# Mutational analysis of an antibody Fv against an enterobacterial NfeD family protein

A protein surface built from short strands and loops poses a mixed chemical problem: its exposed aromatic and aliphatic side chains need covering, while the charged groups among them need polar partners to replace the water that a binder displaces. The site examined here belonged to an NfeD family protein from Enterobacteriaceae, possibly a single domain of it, and the binder was an antibody Fv. All structures and effects were obtained by computation, not by experiment.

Target sequence: VSRFKGKEFTLSDDIVNGKGQLLIGDTFWPVETLHNENYPAGTRVIVTDMQGITLKVMTIEDKNENKE

Starting Fv: VH: QVQLQQPGAEVVKPGASVRLSCKASGYTFTDHSYNWVKQRPGQGLEWIGNILPGFDIVNHNEKFKSKATLTADTSSSTAYMQLSSLTSDDSAVYYCARASAAERGFAYWGQGTTLTVSS VL: DVQMTQSPASLSVSVGETVTITCRASENINKLLAWYQQKQGKSPQLLVYAASNLVAGVPSRFSGSGSGTQYSLKINSLQSEDFGSYYCQHFYIPLHTFGSGTKLEIK

A model of the two together, with the target as the first chain:
């Protein structure tokens, strides 16, 4: 069910128009950002929710960054 | 060396259940998904579903959701598919297959198990 | 759900001819498409991944192309060992649907 929630991943491809894909193991999963944000491949993200097979993600914010 | 080992044949009676196995070797079992594919004689390939043991997640083709139960045993590096309430329509070759993230396709296939449902 | 429509269902052709097999996806699959060859009595063999990348050892007469919803496998100068069945498959979402297949037969 919510086995992805709270887990961190690295984007395999860009998120464009708030939509993209995340490689988990050897399988791609559709992802969407919370507010249609775009992020490049290589960005670390955290899964916040799952709607159907679509994973909702946001960036991992470290202690040196003030971003959404 | 990546290998997926399947028994060659199973013969079962209508109404029974059978559990097909796919033993993986040559890599870390939990890093990959295990996909099951049905092929009836002279017919095309049908994707049944997969299991991601590292995340304890199963996905099914809706057609097979009530027919097939996918499990895995990480201690033996073996994926399983149980087929229930067998009929002659279930007679087929069943393959297990593994995708490769780098290749983005099923690069590794078992030899398939030929299931015969016969009275 | 992503549905794959593969055509033609069968072809009867001669050695030396050029063959094109197509797959149409019901939505953009971002080149996440593979092609397989299956000879009678054998497991499928991966030929092409990510729409256009040939697996090592696959002859160069095979080529994959396409983007978005439309994809093709082309076989130039068909050889006798190329007869068999061909399948496309998408990897865009965790439900990895195959195309219906194309049987390539010698004329």
């Amino acid at each position: 069910v919510s086995r992805f929630k709270g887990k961190e991943f690295t984007l395999s491809d860009d998120i464009v128009n708030g939509k993209g894909q995340l490689l988990i193991g050897d399988t791609f999963w559709p992802v969407e950002t919370l507010h249609n944000e775009n992020y490049p491949a290589g960005t670390r993200v955290i899964v916040t929710d799952m709607q159907g097979i679509t994973l909702k993600v946001m960036t991992i914010e470290d202690k040196n960054e003030n971003k959404e | 060396q990546v290998q997926l080992q399947q028994p060659g044949a199973e013969v079962v009676k209508p109404g029974a259940s059978v559990r097909l196995s796919c033993k993986a070797s040559g890599y870390t079992f939990t890093d990959h998904s295990y996909n099951w594919v049905k092929q009836r004689p002279g017919q095309g390939l049908e994707w049944i579903g997969n299991i991601l043991p590292g995340f304890d997640i199963v996905n099914h083709n809706e057609k097979f959701k009530s027919k097939a139960t996918l499990t895995a045993d990480t201690s033996s590096s073996t994926a399983y598919m149980q087929l229930s309430s067998l009929t002659s329509d279930d007679s087929a070759v069943y393959y297990c297959a593994r995708a490769s993230a780098a290749e983005r396709g099923f690069a590794y296939w078992g030899q398939g198990t030929t299931l015969t449902v016969s009275s | 759900d992503v549905q794959m429509t593969q055509s033609p269902a069968s072809l009867s052709v001669s050695v030396g001819e050029t063959v094109t097999i197509t797959c149409r996806a019901s939505e953009n699959i971002n080149k996440l498409l593979a092609w397989y060859q299956q000879k009678q009595g054998k497991s499928p063999q991966l030929l092409v991944y990510a729409a256009s990348n040939l697996v090592a050892g696959v002859p160069s007469r095979f080529s994959g192309s396409g983007s978005g919803t439309q994809y093709s496998l082309k076989i130039n100068s068909l050889q006798s060992e190329d007869f068999g069945s061909y399948y496309c498959q998408h990897f865009y979402i965790p439900l990895h649907t195959f195309g219906s297949g194309t049987k390539l037969e010698i004329k």

Numbering runs sequentially along each chain rather than following an antibody scheme. Binder residues carry H: (heavy) or L: (light), and target residues have no prefix.

In the starting model, H:Ser33 and H:His32 hydrogen-bonded to Asp26, and H:Asp56 formed a salt bridge with Arg3. Hydrophobic CDR-H2 residues covered Phe4, Ile24 and Trp29, while the light chain met Gln21, Thr27 through Pro30, and Ile53. Each variant was compared with the parent sequence, meaning the best design up to that point.

## H:R104Y + L:F91K

The predicted effect of H:R104Y + L:F91K was weaker binding. H:Arg104 had rested against Phe28, which L:Phe91 grazed. The variant could not be placed reliably on the target, so any disturbance around that ring remained conjecture.

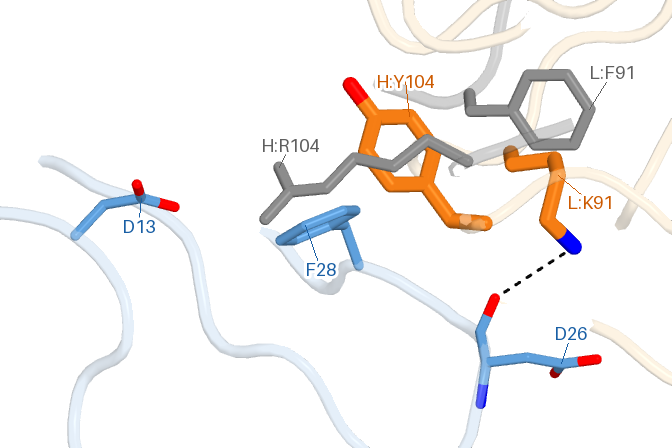
H:R104Y + L:F91K near Asp13, Asp26 and Phe28, with old side chains in gray, new ones in orange and target residues in blue. Only one of the repeated predictions is pictured each time, with dashes for its possible hydrogen bonds; a bond that most other predictions lack is treated as absent in the text.

## H:I57V + H:A99K

Were the binder to take on H:I57V + H:A99K, the predicted result would be a large improvement in binding. In CDR-H2, H:Val57 kept the isoleucine's contacts with Phe4 and Trp29 and added Arg3. In CDR-H3, H:Ala99 had merely lain against Asp26, whereas H:Lys99 hydrogen-bonded to its backbone. A positive charge beside this acidic residue plausibly helped, although H:His32 lost its own bond to Asp26. Both mutations entered the parent sequence.

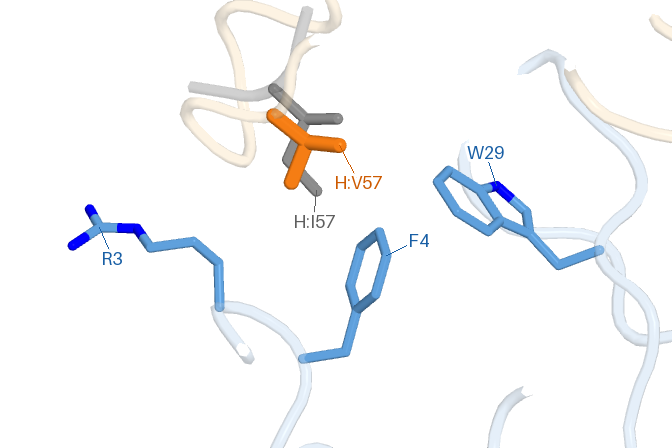
H:I57V with Arg3, Phe4 and Trp29.

## H:L52R + H:N59S

Carrying H:L52R + H:N59S, the binder was predicted to be greatly impaired in binding relative to the parent sequence. H:Leu52 had lightly touched Ile24, Thr27 and Trp29, and H:Asn59 had brushed Trp29 and Ile53. No dependable complex emerged, perhaps because arginine brought a charge into largely nonpolar surroundings.

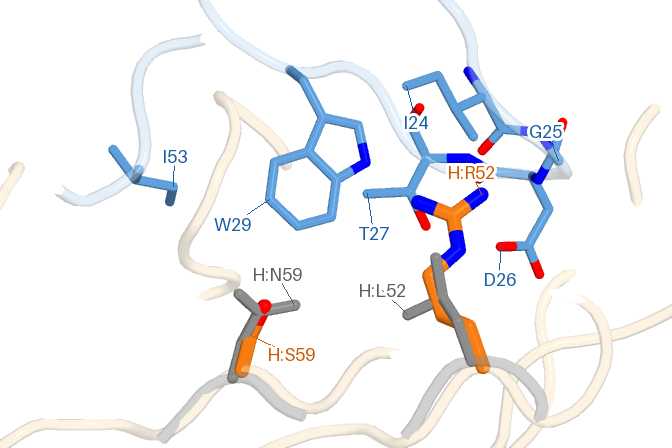
H:L52R + H:N59S laid onto the parent's pose, with Ile24, Thr27, Trp29 and Ile53.

## H:K99R + L:I93D + L:L95D

The expected effect of H:K99R + L:I93D + L:L95D was much weaker binding. The mutations replaced the lysine bonded to Asp26, the isoleucine covering Pro30 and Ile53, and a leucine without stable contact. The binding mode became uncertain. Two carboxylates near a hydrophobic patch may have been costly to desolvate.

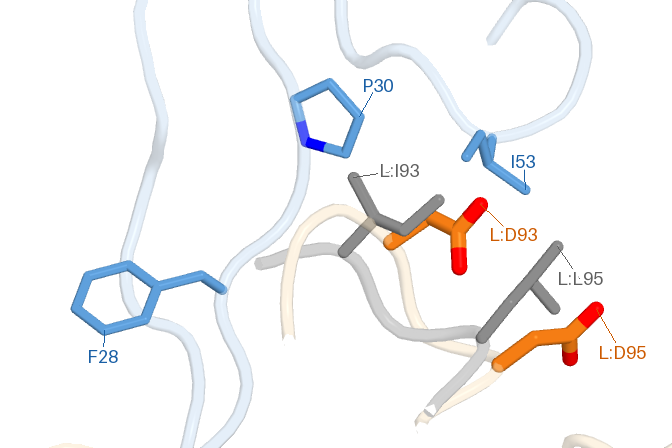
L:I93D + L:L95D with Phe28, Pro30 and Ile53.

## H:S33N + H:K99Y + L:P94W

With H:S33N + H:K99Y + L:P94W, the modelled result was a large loss of binding. H:Ser33 had bonded to Asp26 through both backbone and side chain, but asparagine only skimmed it. H:Tyr99 exchanged the lysine's hydrogen bond for contact with Phe28, and L:Trp94 added Ile53 to the proline's partners, Thr27 and Trp29. The Fv shifted, restoring the H:His32 bond to Asp26 but breaking the Arg3 salt bridge. Added aromatic contact apparently did not repay the polar losses.

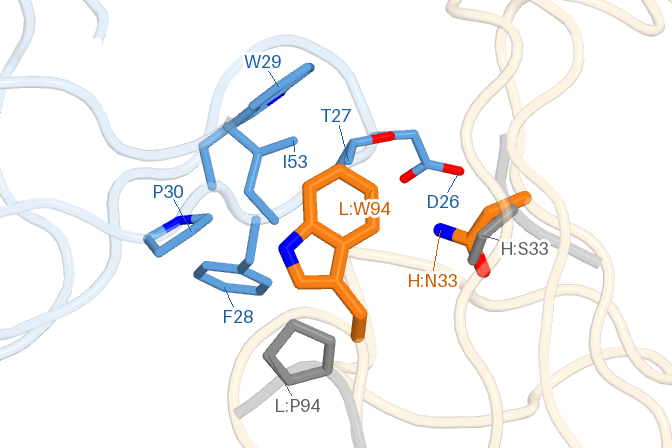
L:P94W + H:S33N, with the parent laid onto the new pose, near Asp26, Thr27, Trp29 and Ile53.

## H:S33Y + H:L52S + H:N59I

Bearing H:S33Y + H:L52S + H:N59I, the binder was computed to bind far less well than the parent sequence. H:Tyr33 hydrogen-bonded to Trp29 and the Ile24 backbone, but no longer to Asp26. H:Ser52 lost the leucine's light contacts, while H:Ile59 settled against Trp29. The new hydrogen bonds seemed a poor substitute for those to Asp26.

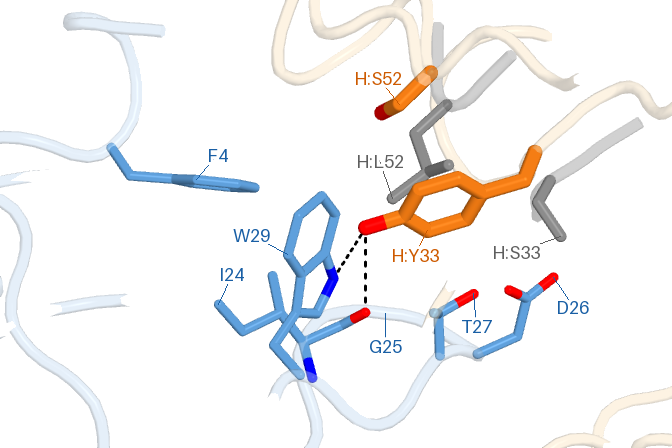
H:S33Y + H:L52S with Ile24, Asp26, Thr27 and Trp29.

## H:S33E + H:F55Y + L:L32V

The predicted consequence of H:S33E + H:F55Y + L:L32V was much weaker binding. H:Phe55 had covered Phe4, Lys7 and Ile24, and L:Leu32 had covered Phe28. The variant found no well-defined position. Repulsion was a plausible cause, since glutamate replaced the serine that had bonded to Asp26.

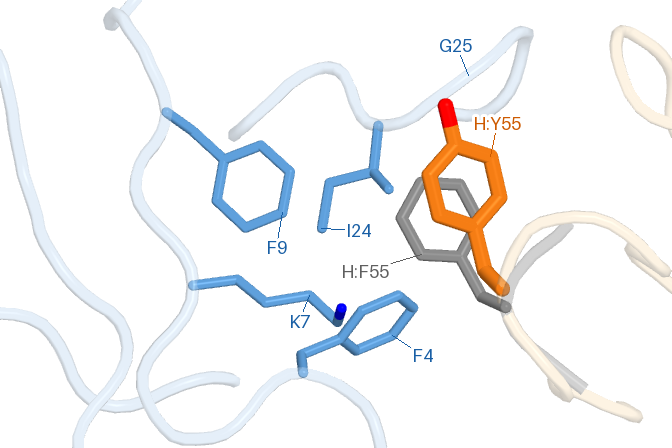
H:F55Y laid onto the parent's pose, with Phe4, Lys7 and Ile24.

## H:N59G + L:I93T + L:L95E

Were the binder to adopt H:N59G + L:I93T + L:L95E, a large loss of binding would be expected. H:Gly59 gave up light contact with Trp29 and Ile53. L:Thr93 retained Ile53 but lost Pro30, and L:Glu95 brought a carboxylate to the edge of Ile53. Poorer coverage of this nonpolar region may have outweighed a firmer contact between H:Leu52 and Ile24.

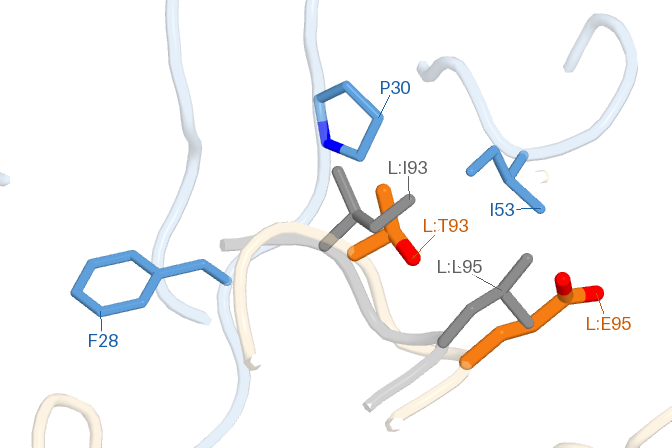
L:I93T + L:L95E with Phe28, Pro30 and Ile53.

## H:K99R + H:E103F + L:Y92N

Carrying H:K99R + H:E103F + L:Y92N, the binder was predicted to be severely impaired in binding. H:Glu103 had only grazed Phe28, but H:Lys99 had bonded to Asp26, and L:Tyr92 had lain against Gln21 while bonding to it through the backbone. Without a trustworthy model of the complex, the cause could not be located.

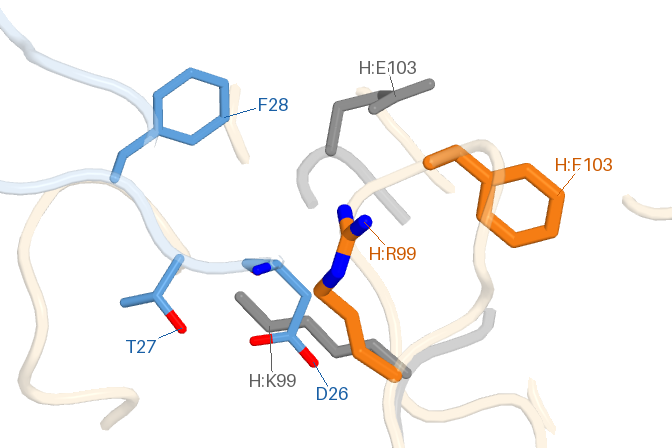
H:K99R + H:E103F laid onto the parent's pose, with Asp26, Thr27 and Phe28.

## H:H32Y + H:L52M

The expected effect of H:H32Y + H:L52M was stronger binding. H:Tyr32, like the histidine, made only marginal contact with Asp26. H:Met52, however, fitted closely against Ile24, Thr27 and Trp29, which leucine had touched lightly. Its flexible, nonpolar chain probably filled the space better, though it was not tested alone. Both mutations joined the parent sequence.

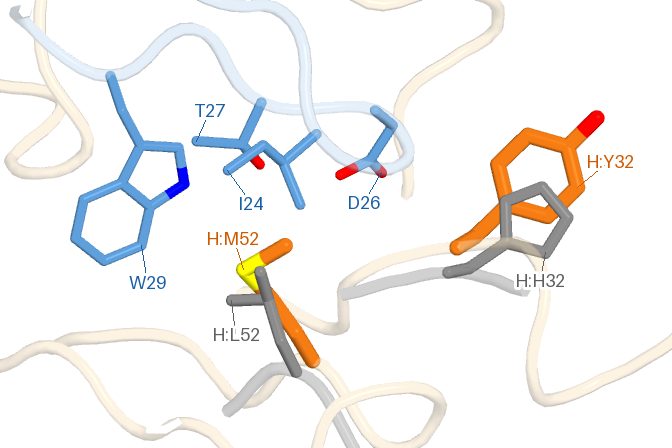
H:L52M + H:H32Y with Ile24, Asp26, Thr27 and Trp29.

## L:Y92E + L:I93T + L:P94G

With L:Y92E + L:I93T + L:P94G, the computed result was a large loss of binding. These consecutive CDR-L3 residues had contacted Gln21, Thr27, Trp29, Pro30 and Ile53. The variant's placement was unreliable. Removing the aromatic ring and exchanging rigid proline for glycine may have cost the loop both surface and shape.

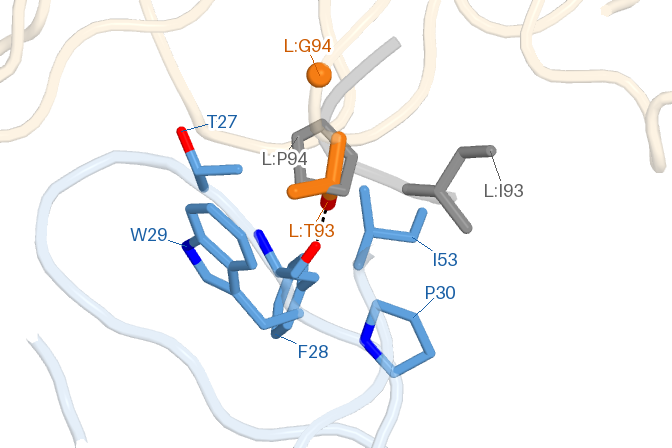
L:I93T + L:P94G with Thr27, Trp29, Pro30 and Ile53.

## H:V57T + H:R104K + L:I93N

Bearing H:V57T + H:R104K + L:I93N, the binder was predicted to bind better than the parent sequence. H:Thr57 kept Phe4 and Trp29 but lost Arg3, and L:Asn93 preserved the contacts with Pro30 and Ile53. Neither arginine nor lysine at H:104 engaged the target steadily. H:Ala102 gained contact with Thr27, but these small changes did not clearly explain the gain. All three mutations were carried forward.

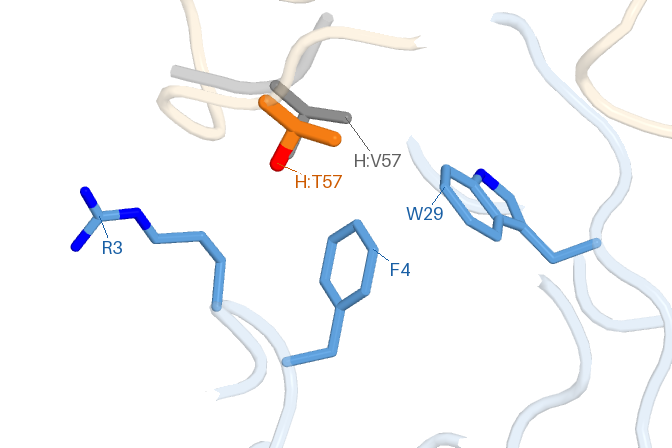
H:V57T with Arg3, Phe4 and Trp29.

## H:S33Y + H:D56I + H:A102V

The expected effect of H:S33Y + H:D56I + H:A102V was much weaker binding. H:Tyr33 again bonded to Trp29 instead of Asp26, and H:Ile56 lost the salt bridge and backbone hydrogen bond to Arg3. H:Ala102 had nestled against Asp26, Thr27 and Phe28, whereas valine met Leu23 and Phe28. H:Met52 also lost Thr27 and Trp29. Stripping partners from two charged target residues probably contributed.

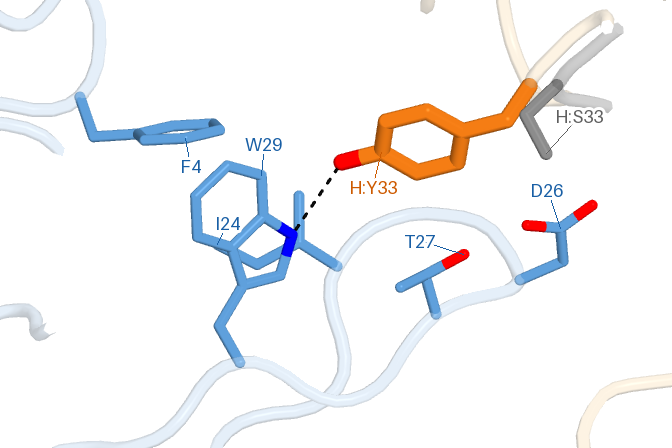
H:S33Y with Ile24, Asp26, Thr27 and Trp29.

## L:N93L + L:L95P

Were the binder to take on L:N93L + L:L95P, the predicted result would be a large loss of binding. L:Asn93 had contacted Pro30 and Ile53, and L:Leu95 by now also rested on Ile53. No convincing complex was obtained. A second proline directly after L:Pro94 may have distorted the loop.

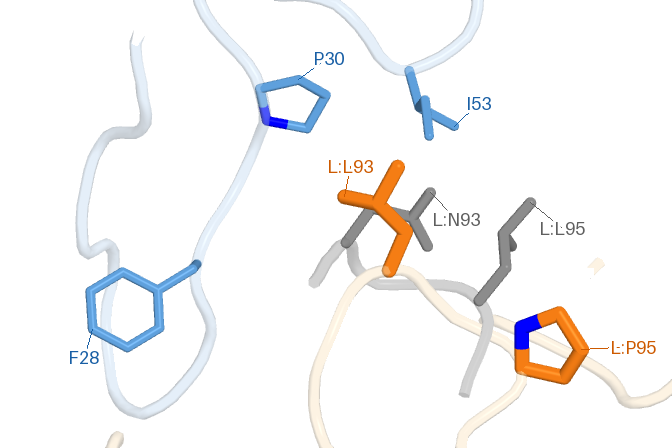
L:N93L + L:L95P with Phe28, Pro30 and Ile53.

## H:F55H + L:Y92G

Carrying H:F55H + L:Y92G, the binder was computed to be greatly impaired in binding. The variant put a more polar ring where H:Phe55 had covered Phe4, Ile24 and Gly25, and removed the side chain beside Gln21. Its orientation was unresolved, possibly because two separate parts of the interface were disturbed at once.

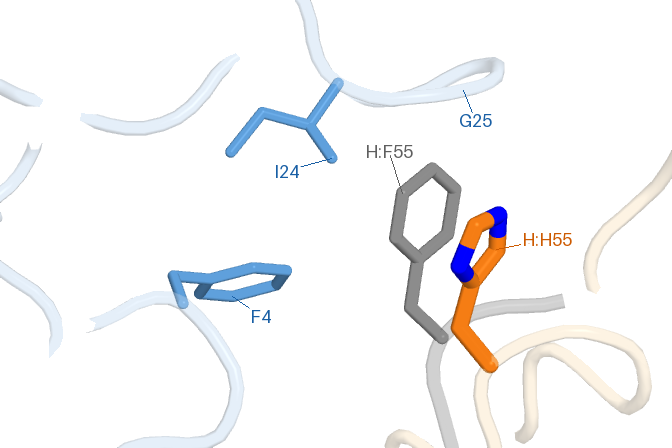
H:F55H laid onto the parent's pose, with Phe4, Ile24 and Gly25.

## H:T57L + L:Y92R

The predicted effect of H:T57L + L:Y92R was weaker binding. H:Leu57 still contacted Phe4 and Trp29, but H:Met52 and H:Asn59 both lost their hold on Trp29, suggesting crowding by leucine. L:Arg92 only skimmed Gln21 and nearby residues, without the backbone hydrogen bond seen with tyrosine.

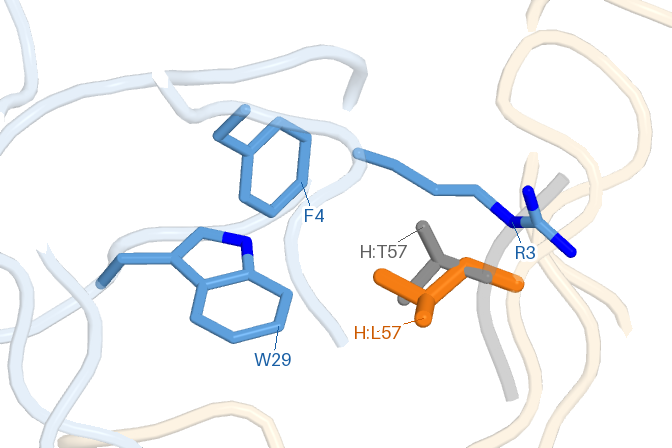
H:T57L with Arg3, Phe4 and Trp29.

## H:A102E + L:P94L

With H:A102E + L:P94L, the modelled result was a large loss of binding. H:Glu102 kept none of the alanine's contacts, perhaps being too long and repelled by Asp26. L:Leu94 retained Trp29 but traded Thr27 for Ile53. In CDR-H2, H:Met52 lost Ile24 and Trp29, and H:Thr57 lost Phe4.

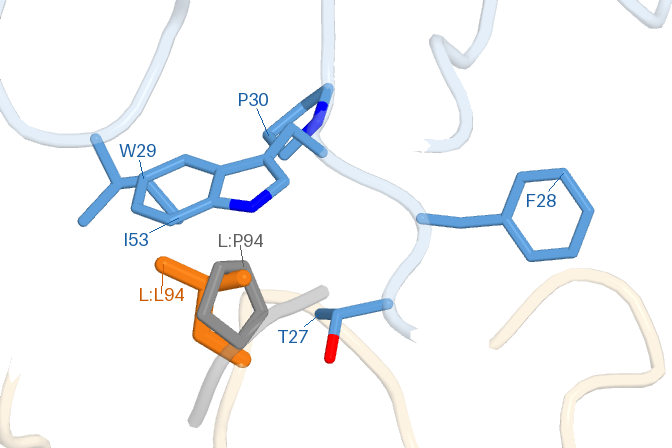
L:P94L with Thr27, Trp29, Pro30 and Ile53.

## The resulting design

The best design combined H:H32Y + H:L52M + H:I57T + H:A99K + H:R104K + L:I93N. It was predicted to bind far better than the starting Fv, and its interface was modelled with confidence.

Final Fv: VH: QVQLQQPGAEVVKPGASVRLSCKASGYTFTDYSYNWVKQRPGQGLEWIGNIMPGFDTVNHNEKFKSKATLTADTSSSTAYMQLSSLTSDDSAVYYCARKSAAEKGFAYWGQGTTLTVSS VL: DVQMTQSPASLSVSVGETVTITCRASENINKLLAWYQQKQGKSPQLLVYAASNLVAGVPSRFSGSGSGTQYSLKINSLQSEDFGSYYCQHFYNPLHTFGSGTKLEIK

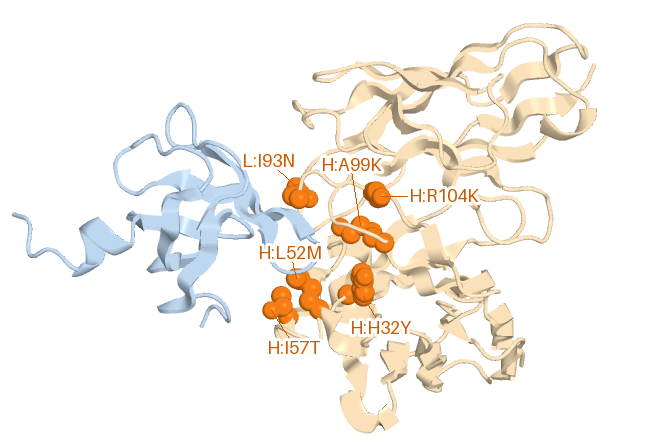
The final complex, with the target in pale blue, the binder in pale orange and side chains that differ from the start as orange spheres.

## What the predictions favor

Because mutations always came in combination, preferences at single positions remained inferences. The predictions favored serine at H:33 and lysine at H:99 to hydrogen-bond with Asp26, a small alanine at H:102 beside it, and aspartate at H:56 opposite Arg3. Over Phe4, Ile24 and Trp29 they favored flexible methionine at H:52, phenylalanine at H:55, compact valine or threonine at H:57, and retention of H:Asn59. In the light chain they favored L:Leu32 on Phe28, L:Tyr92 on Gln21, L:Pro94 on Thr27 and Trp29, and L:Leu95 on Ile53, with asparagine or isoleucine at L:93 covering both Pro30 and Ile53.

They argued against new acidic residues near Asp26 or in CDR-L3, larger side chains at H:33, more polar residues at H:52 and H:55, and replacement of H:Lys99, L:Tyr92 or L:Pro94. Overall, this target appeared to favor close nonpolar coverage of its exposed rings, provided that Asp26 and Arg3 kept their polar partners.